Q: The target is the head-to-tail stopper, with this sequence: MPLNISDYQTVIPTRVVDEANNTRAPLPPIDVVAFLDEPQVLLDSQGKRFVQTGILRVRRGSDLKAGDEVLLPEGIFGVVGAPTGNRNHCMTGADFGWARYKIRRGG

The starting antibody Fv, numbered sequentially along each chain, is: VH: EVQLVESGGGLVQPGGSLRLSCAASGFTLSTSVIHWVRQSPGKGLEWVARINTHSGMTRYADSVKGRFTISADTSKNTAYLQMNSLRAEDTAIYYCSRVDANSYFSLPYWGQGTLVTVSS VL: DIQMTQSPILLSASVGDRVTITCRASQDINNMLAWYQQRTNGSPRLLIYSASNLESGVPSRFSGSRSGTDFTLTISSLQPEDEADYYCQQNAKEPWTFGAGTKVEIK

Co-folded model of the target and the binder:
Amino acid sequence: MPLNISDYQTVIPTRVVDEANNTRAPLPPIDVVAFLDEPQVLLDSQGKRFVQTGILRVRRGSDLKAGDEVLLPEGIFGVVGAPTGNRNHCMTGADFGWARYKIRRGG
Amino acid sequence: EVQLVESGGGLVQPGGSLRLSCAASGFTLSTSVIHWVRQSPGKGLEWVARINTHSGMTRYADSVKGRFTISADTSKNTAYLQMNSLRAEDTAIYYCSRVDANSYFSLPYWGQGTLVTVSS
Amino acid sequence: DIQMTQSPILLSASVGDRVTITCRASQDINNMLAWYQQRTNGSPRLLIYSASNLESGVPSRFSGSRSGTDFTLTISSLQPEDEADYYCQQNAKEPWTFGAGTKVEIK
Repeated sequence: MPLNISDYQTVIPTRVVDEANNTRAPLPPIDVVAFLDEPQVLLDSQGKRFVQTGILRVRRGSDLKAGDEVLLPEGIFGVVGAPTGNRNHCMTGADFGWARYKIRRGG
Repeated sequence: EVQLVESGGGLVQPGGSLRLSCAASGFTLSTSVIHWVRQSPGKGLEWVARINTHSGMTRYADSVKGRFTISADTSKNTAYLQMNSLRAEDTAIYYCSRVDANSYFSLPYWGQGTLVTVSS
Repeated sequence: DIQMTQSPILLSASVGDRVTITCRASQDINNMLAWYQQRTNGSPRLLIYSASNLESGVPSRFSGSRSGTDFTLTISSLQPEDEADYYCQQNAKEPWTFGAGTKVEIK
């Protein structure tokens, strides 16, 4: 479903480029809309923590992959798994307009 | 060294037009987020517009929407602000600035500014 | 739009004084606040990003803090070169908005 151009914000994602030192480099900027679930407060043997999941819809596609991070006003979210959405999107989703990514912070 | 140099300001009558330029050096404009911010005695610092030069996506402040157009020519490493239907309230120093991922959408790189005066 | 209320408008202090400038957001902006310095005839210069992180090249006498929607810029020992205008800016939601500024003068 197309969204108005005014619904999108522009973010600069980061990707791990040195796993040993957890060093991240910026990726090209992408235009996104985030659909965030309510944060969940979890209580376990290690105390109180929260998790927030959501969907990141990327306008013009991108090459985001699992482990990439995006900064949103709510905090830093990690990309979880492969994109969904336009079934012809695969690795060239940017050519077909949009893709959806599961995102998560916390946990 | 990252540098941004604004130009194209001047004196113009209400209803007139100007095109501002933001020449970039020390980085490649093609994968940047560029903002225009203006400063006037009456309104202080005011965000005007931005462009994702990678995707072409733009956003504008309500006060300039429909009158101003931000664009970029990556072959010239230059961003532009086309200002049409200018009003006295558009009188300001116009800065271009670049977002840095390491500064969490803050603006560490600003040009020197170019003055636009809209006066009858 | 998110309003940024900055105080004081004018601050006069002596070299060596501890100087505090405050900024209040009209709604929750998380840590998405920056502080800028602007000297006479100069361009804005980023001092602090994400409320409390010192930008590279900025003297350590500058610091930022957050309590809810209240943000503080502190200069621990005012120097002559710190005479300038100071602005806060939220970057949580477009349109990005700035405080009205604080002029810091040396007595």

A: All structures here are computer models, and every effect on binding is predicted from them rather than measured.

Q: What happens with asparagine in place of heavy Val33 and alanine in place of heavy Tyr104?

A: Predicted affinity decreases sharply. In the starting design, Val33 in CDR-H1 rests against target Pro29, and Tyr104 in CDR-H3 against target Leu71. The mutant cannot be placed reliably on the target. Both mutations give up nonpolar surface, a plausible cause, but their effects cannot be separated.

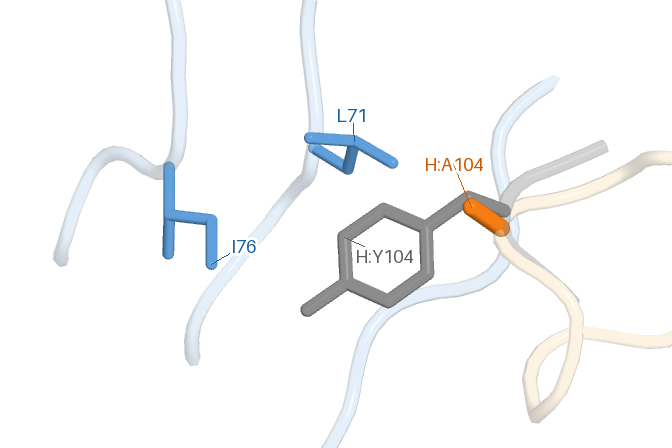
Alanine in place of heavy Tyr104, overlaid on the earlier pose near target Leu71 and Ile76, with the old side chain gray, the new one orange and target residues blue. These views use one predicted model apiece and draw its polar contacts as dashes; some don't hold up in repeat predictions, and the text doesn't count them.

Q: What about arginine in place of light Met32 and valine in place of light Ala92?

A: This pair is expected to help, and it becomes the best design so far. Arg32 in CDR-L1 lies against target Pro73, as methionine did. In CDR-L3, alanine only grazed that proline, while the larger valine packs against it. Fuller coverage of the ring may explain the gain, though neither mutation is seen alone.

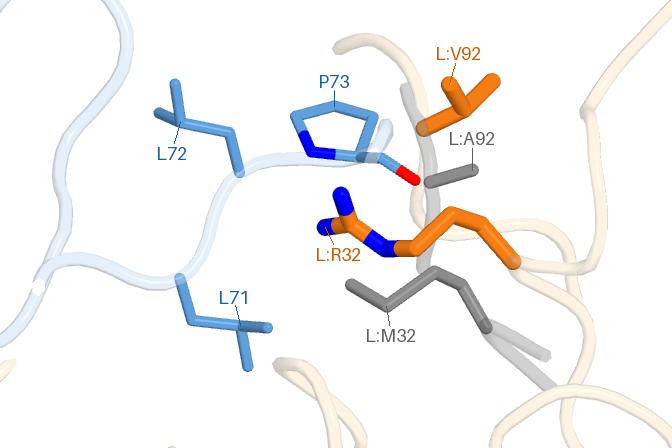
Arginine in place of light Met32 and valine in place of light Ala92, with target Leu71, Leu72 and Pro73.

Q: And tyrosine in place of light Asn30?

A: Predicted affinity increases, so the tyrosine joins the best design so far. Asparagine at this CDR-L1 position hydrogen-bonded to the backbone of target Pro73. Tyrosine trades that bond for packing against Pro73 and Glu74. A broad ring seems to suit this target loop better than a small amide.

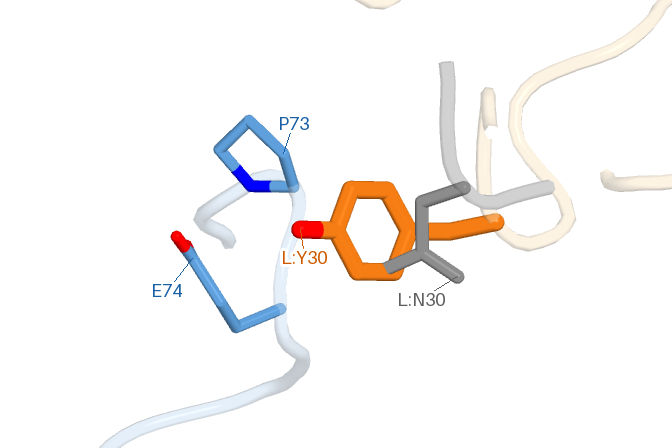
Tyrosine in place of light Asn30, with target Pro73 and Glu74.

Q: How does proline in place of heavy Met57 fare?

A: It is expected to hurt badly and is not kept. Met57 in CDR-H2 touches target Ile5, Tyr8 and Asp31, whereas the mutant has no dependable bound position. Proline probably lacks the reach of methionine, and its constrained backbone may also distort the loop.

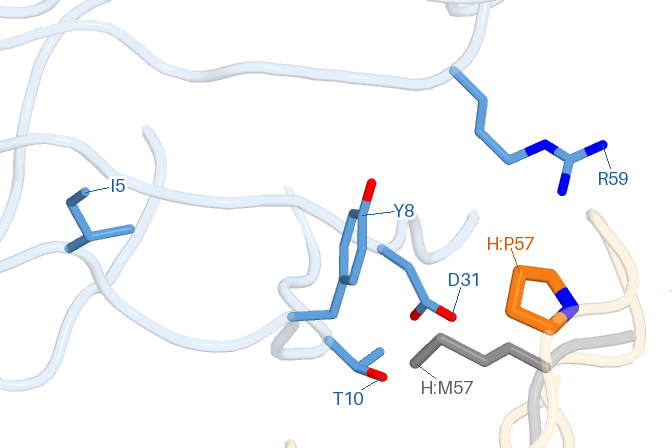
Proline in place of heavy Met57, with target Ile5, Tyr8, Thr10, Asp31 and Arg59.

Q: Suppose proline in place of heavy Met57 comes with asparagine in place of heavy Thr31?

A: Predicted affinity again decreases steeply. Asn31 in CDR-H1 keeps threonine's contact with target Pro28. Pro57 touches target Asp31 but misses Ile5 and Tyr8, and heavy Arg59 stops packing on target Ser6. A new salt bridge from heavy Arg50 to target Asp31 does not compensate. Proline is the likely cause, given its effect alone.

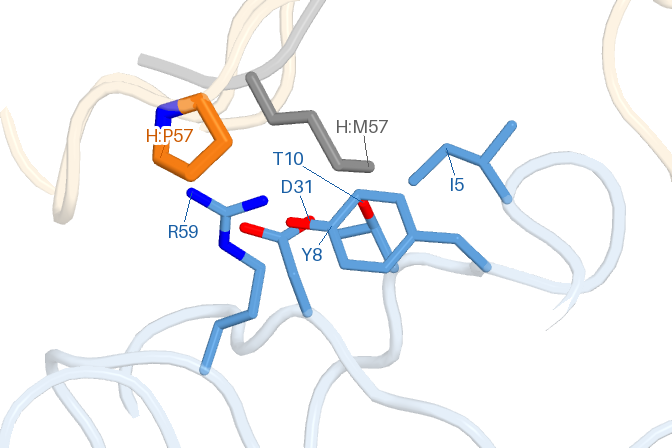
Proline in place of heavy Met57 in the double mutant, with target Ile5, Tyr8, Thr10, Asp31 and Arg59.

Q: What does leucine in place of heavy Arg50 do?

A: It is expected to hurt, so arginine stays. Arg50 in CDR-H2 hydrogen-bonds to target Thr10, while leucine, shorter and nonpolar, makes no lasting contact. Heavy Arg59 also loses its bond to the backbone of target Tyr8, and heavy Phe105 leaves target Ile12 and Leu71. Light Arg32 gains contacts with target Leu71 and Leu72, but the losses suggest that Arg50 helps seat the heavy chain.

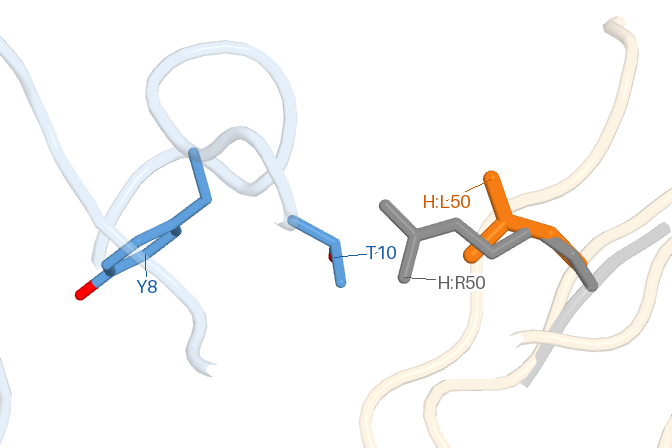
Leucine in place of heavy Arg50, with target Tyr8 and Thr10.

Q: What about arginine in place of heavy Asn52, with phenylalanine in place of light Val92?

A: There is a large decrease in predicted affinity, and both are dropped. Asn52 in CDR-H2 fits against target Thr10 and Pro29, hydrogen-bonding to the Pro29 backbone and to Asp31. Val92 sits against target Pro73. No convincing complex emerges for the mutant. Either bulkier side chain could crowd its site.

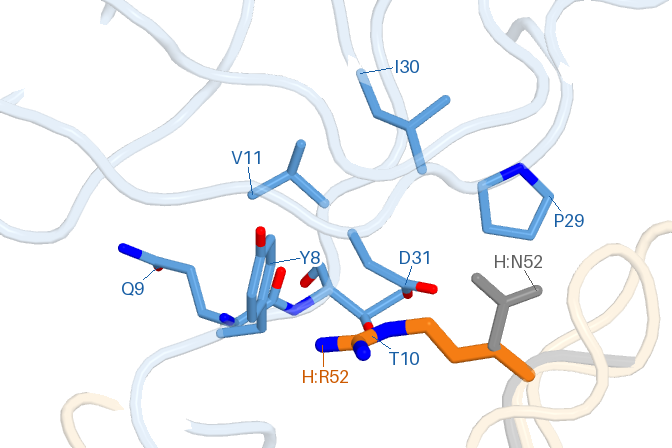
Arginine in place of heavy Asn52, overlaid on the earlier pose near target Thr10, Pro29 and Asp31.

Q: And tyrosine in place of heavy His54, with glutamine in place of heavy Phe105?

A: Together they are expected to help, and both enter the best design so far. Tyr54 in CDR-H2 covers target Pro28 and Pro29, as histidine did. In CDR-H3, Phe105 packed against target Val11, Ile12 and Leu71. Glutamine keeps the Val11 and Leu71 contacts and hydrogen-bonds to the Ile12 backbone, while heavy Val99 now packs on Ile12. The new bond may contribute, but so may tyrosine's larger ring.

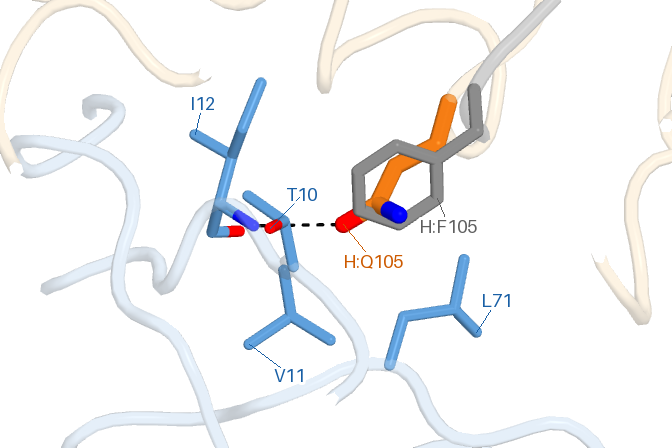
Glutamine in place of heavy Phe105, with target Thr10, Val11, Ile12 and Leu71.

Q: On this background, what does proline in place of heavy Met57 do?

A: Predicted affinity decreases greatly here too. Proline touches target Asp31 and Arg59 but gives up Ile5 and Tyr8, and heavy Gln105 loses target Leu71. Heavy Arg50 forms its salt bridge with target Asp31, yet that seems a poor trade for methionine's nonpolar contacts.

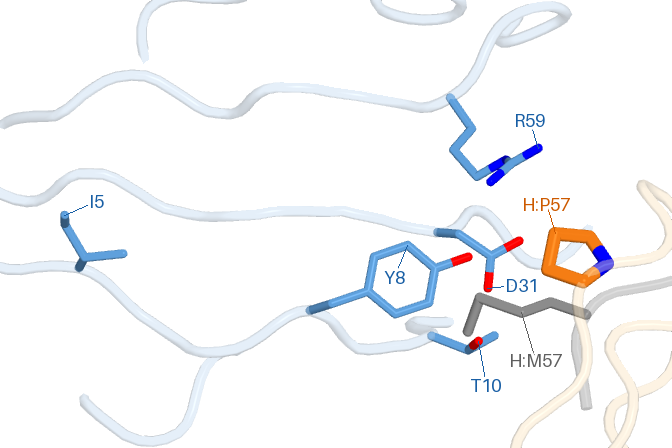
Proline in place of heavy Met57 on the updated design, with target Ile5, Tyr8, Thr10, Asp31 and Arg59.

Q: How about asparagine in place of heavy Gln105?

A: That mutation is expected to hurt, and glutamine remains. Asparagine merely brushes target Thr10 and Leu71, losing the packing on Val11 and the bond to the Ile12 backbone. It has the same amide on a side chain one carbon shorter, so reach appears to matter.

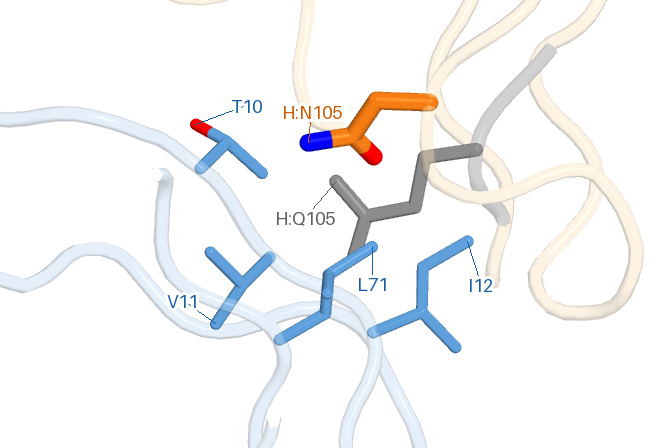
Asparagine in place of heavy Gln105, with target Thr10, Val11, Ile12 and Leu71.

Q: What happens with isoleucine in place of heavy Leu29?

A: Predicted affinity is essentially unchanged, and the best design so far keeps leucine. Neither residue at this CDR-H1 position makes sustained contact with the target, and the two are similar in size and chemistry.

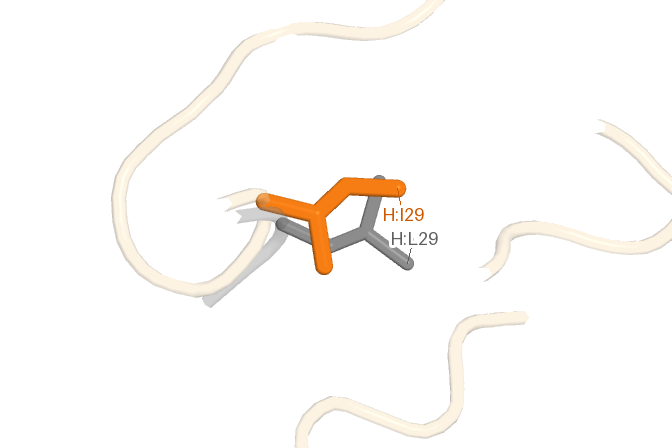
Isoleucine in place of heavy Leu29, with no target residue near enough to show.

Q: What if proline in place of heavy Met57 is combined with asparagine in place of heavy Gln105?

A: The combination is expected to hurt severely. Pro57 lies against target Asp31, Arg59 and Arg60, away from Ile5 and Tyr8. Asn105 bonds to the backbone of target Thr10 instead of Ile12 and loses glutamine's packing. Heavy Ser55 also loses its hydrogen bond to target Asp31. Each mutation is unfavorable alone, and neither rescues the other.

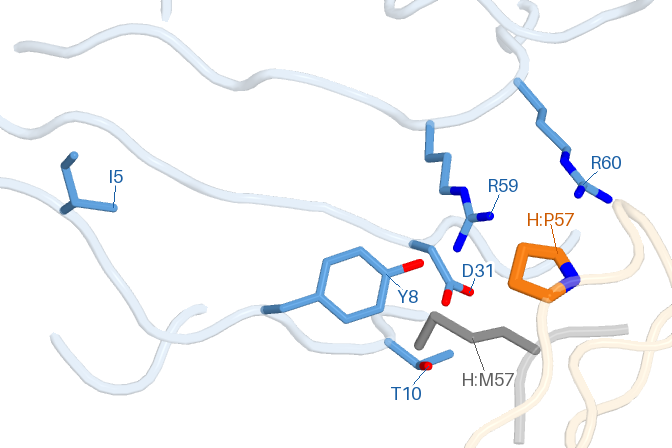
Proline in place of heavy Met57, with target Ile5, Tyr8, Thr10, Asp31, Arg59 and Arg60.

Q: And glutamine in place of heavy Val33, with phenylalanine in place of heavy Tyr104?

A: A steep decrease in predicted affinity rules this pair out. Val33 packed on target Pro29, and Tyr104 on target Leu71 and Ile76, but the mutant's placement is too uncertain to read contacts. Since phenylalanine preserves the ring, the longer, polar residue at 33 is the likelier cause, although it is never seen alone.

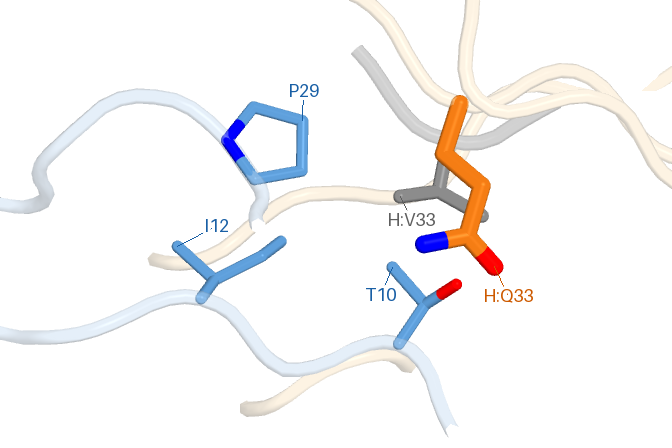
Glutamine in place of heavy Val33, with target Thr10, Ile12 and Pro29.

Q: What about lysine in place of heavy Tyr104, with asparagine in place of heavy Gln105?

A: Predicted affinity decreases, and neither is retained. Lysine still touches target Leu71 but loses Ile76. Asn105 only skims target Thr10 and Ile12, and heavy Val99 comes away from Ile12. Asparagine alone is already unfavorable, so lysine's share is unclear.

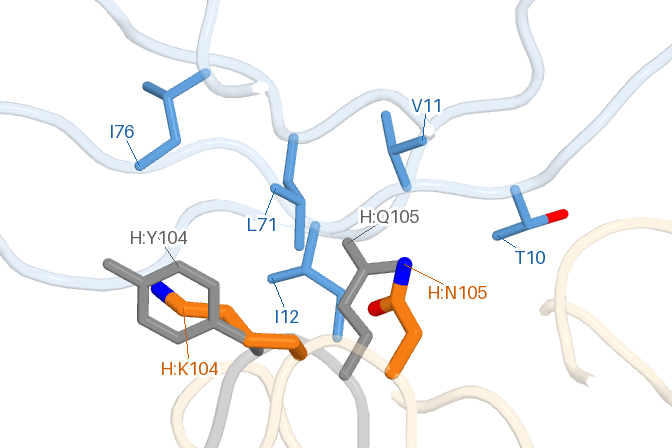
Lysine in place of heavy Tyr104 and asparagine in place of heavy Gln105, with target Thr10, Val11, Ile12, Leu71 and Ile76.

Q: How does tyrosine in place of heavy Ser32 fare?

A: It is expected to hurt a great deal. Both residues at this CDR-H1 position hardly touch target Pro29, so direct contact does not explain the result. Heavy Asn52, Val99 and Tyr104 lose their packing on target Thr10, Ile12 and Ile76, respectively. Despite some new contacts elsewhere, the bulky ring may push neighboring loops out of position.

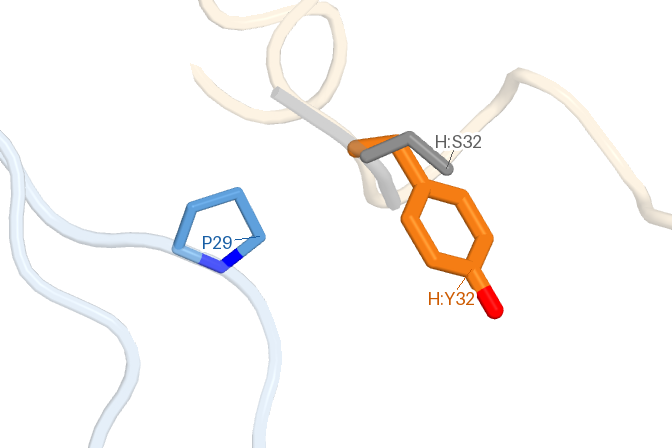
Tyrosine in place of heavy Ser32, with target Pro29.

Q: Which design is best overall?

A: The one carrying light Tyr30, Arg32 and Val92 with heavy Tyr54 and Gln105. Its predicted affinity is far higher than the starting design's, though the modelled interface is only moderately certain. Its sequence is: VH: EVQLVESGGGLVQPGGSLRLSCAASGFTLSTSVIHWVRQSPGKGLEWVARINTYSGMTRYADSVKGRFTISADTSKNTAYLQMNSLRAEDTAIYYCSRVDANSYQSLPYWGQGTLVTVSS VL: DIQMTQSPILLSASVGDRVTITCRASQDIYNRLAWYQQRTNGSPRLLIYSASNLESGVPSRFSGSRSGTDFTLTISSLQPEDEADYYCQQNVKEPWTFGAGTKVEIK

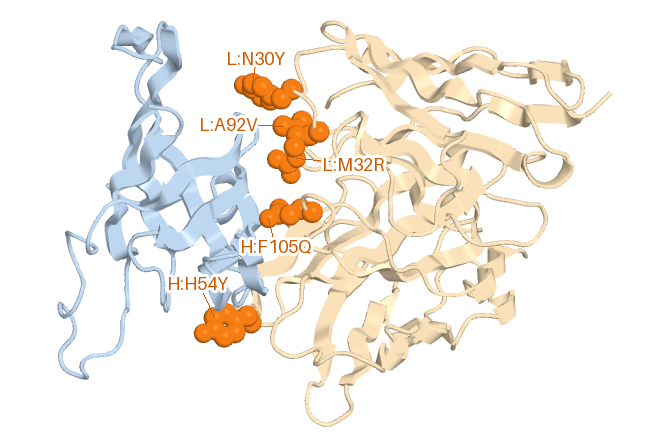
The final complex, with the target pale blue, the binder pale orange and the mutated side chains as orange spheres.

Q: What does this target want from a binder?

A: The predictions favor covering its prolines. Light Tyr30, Arg32 and Val92 surround target Pro73, while heavy Thr31, Val33 and Tyr54 cover target Pro28 and Pro29. They also favor long, flexible heavy Met57 against target Ile5 and Tyr8, and aromatic heavy Tyr104 against target Leu71 and Ile76.

Polar side chains appear to need the right length: heavy Arg50 for target Thr10, heavy Asn52 and Ser55 for target Asp31, and heavy Gln105 for the backbone of target Ile12.

In the heavy chain, the predictions argue against proline at 57, leucine at 50, tyrosine at 32 and asparagine at 105. Polar residues at heavy 33, arginine at heavy 52 and phenylalanine at light 92 also look risky, though that evidence comes only from paired mutations.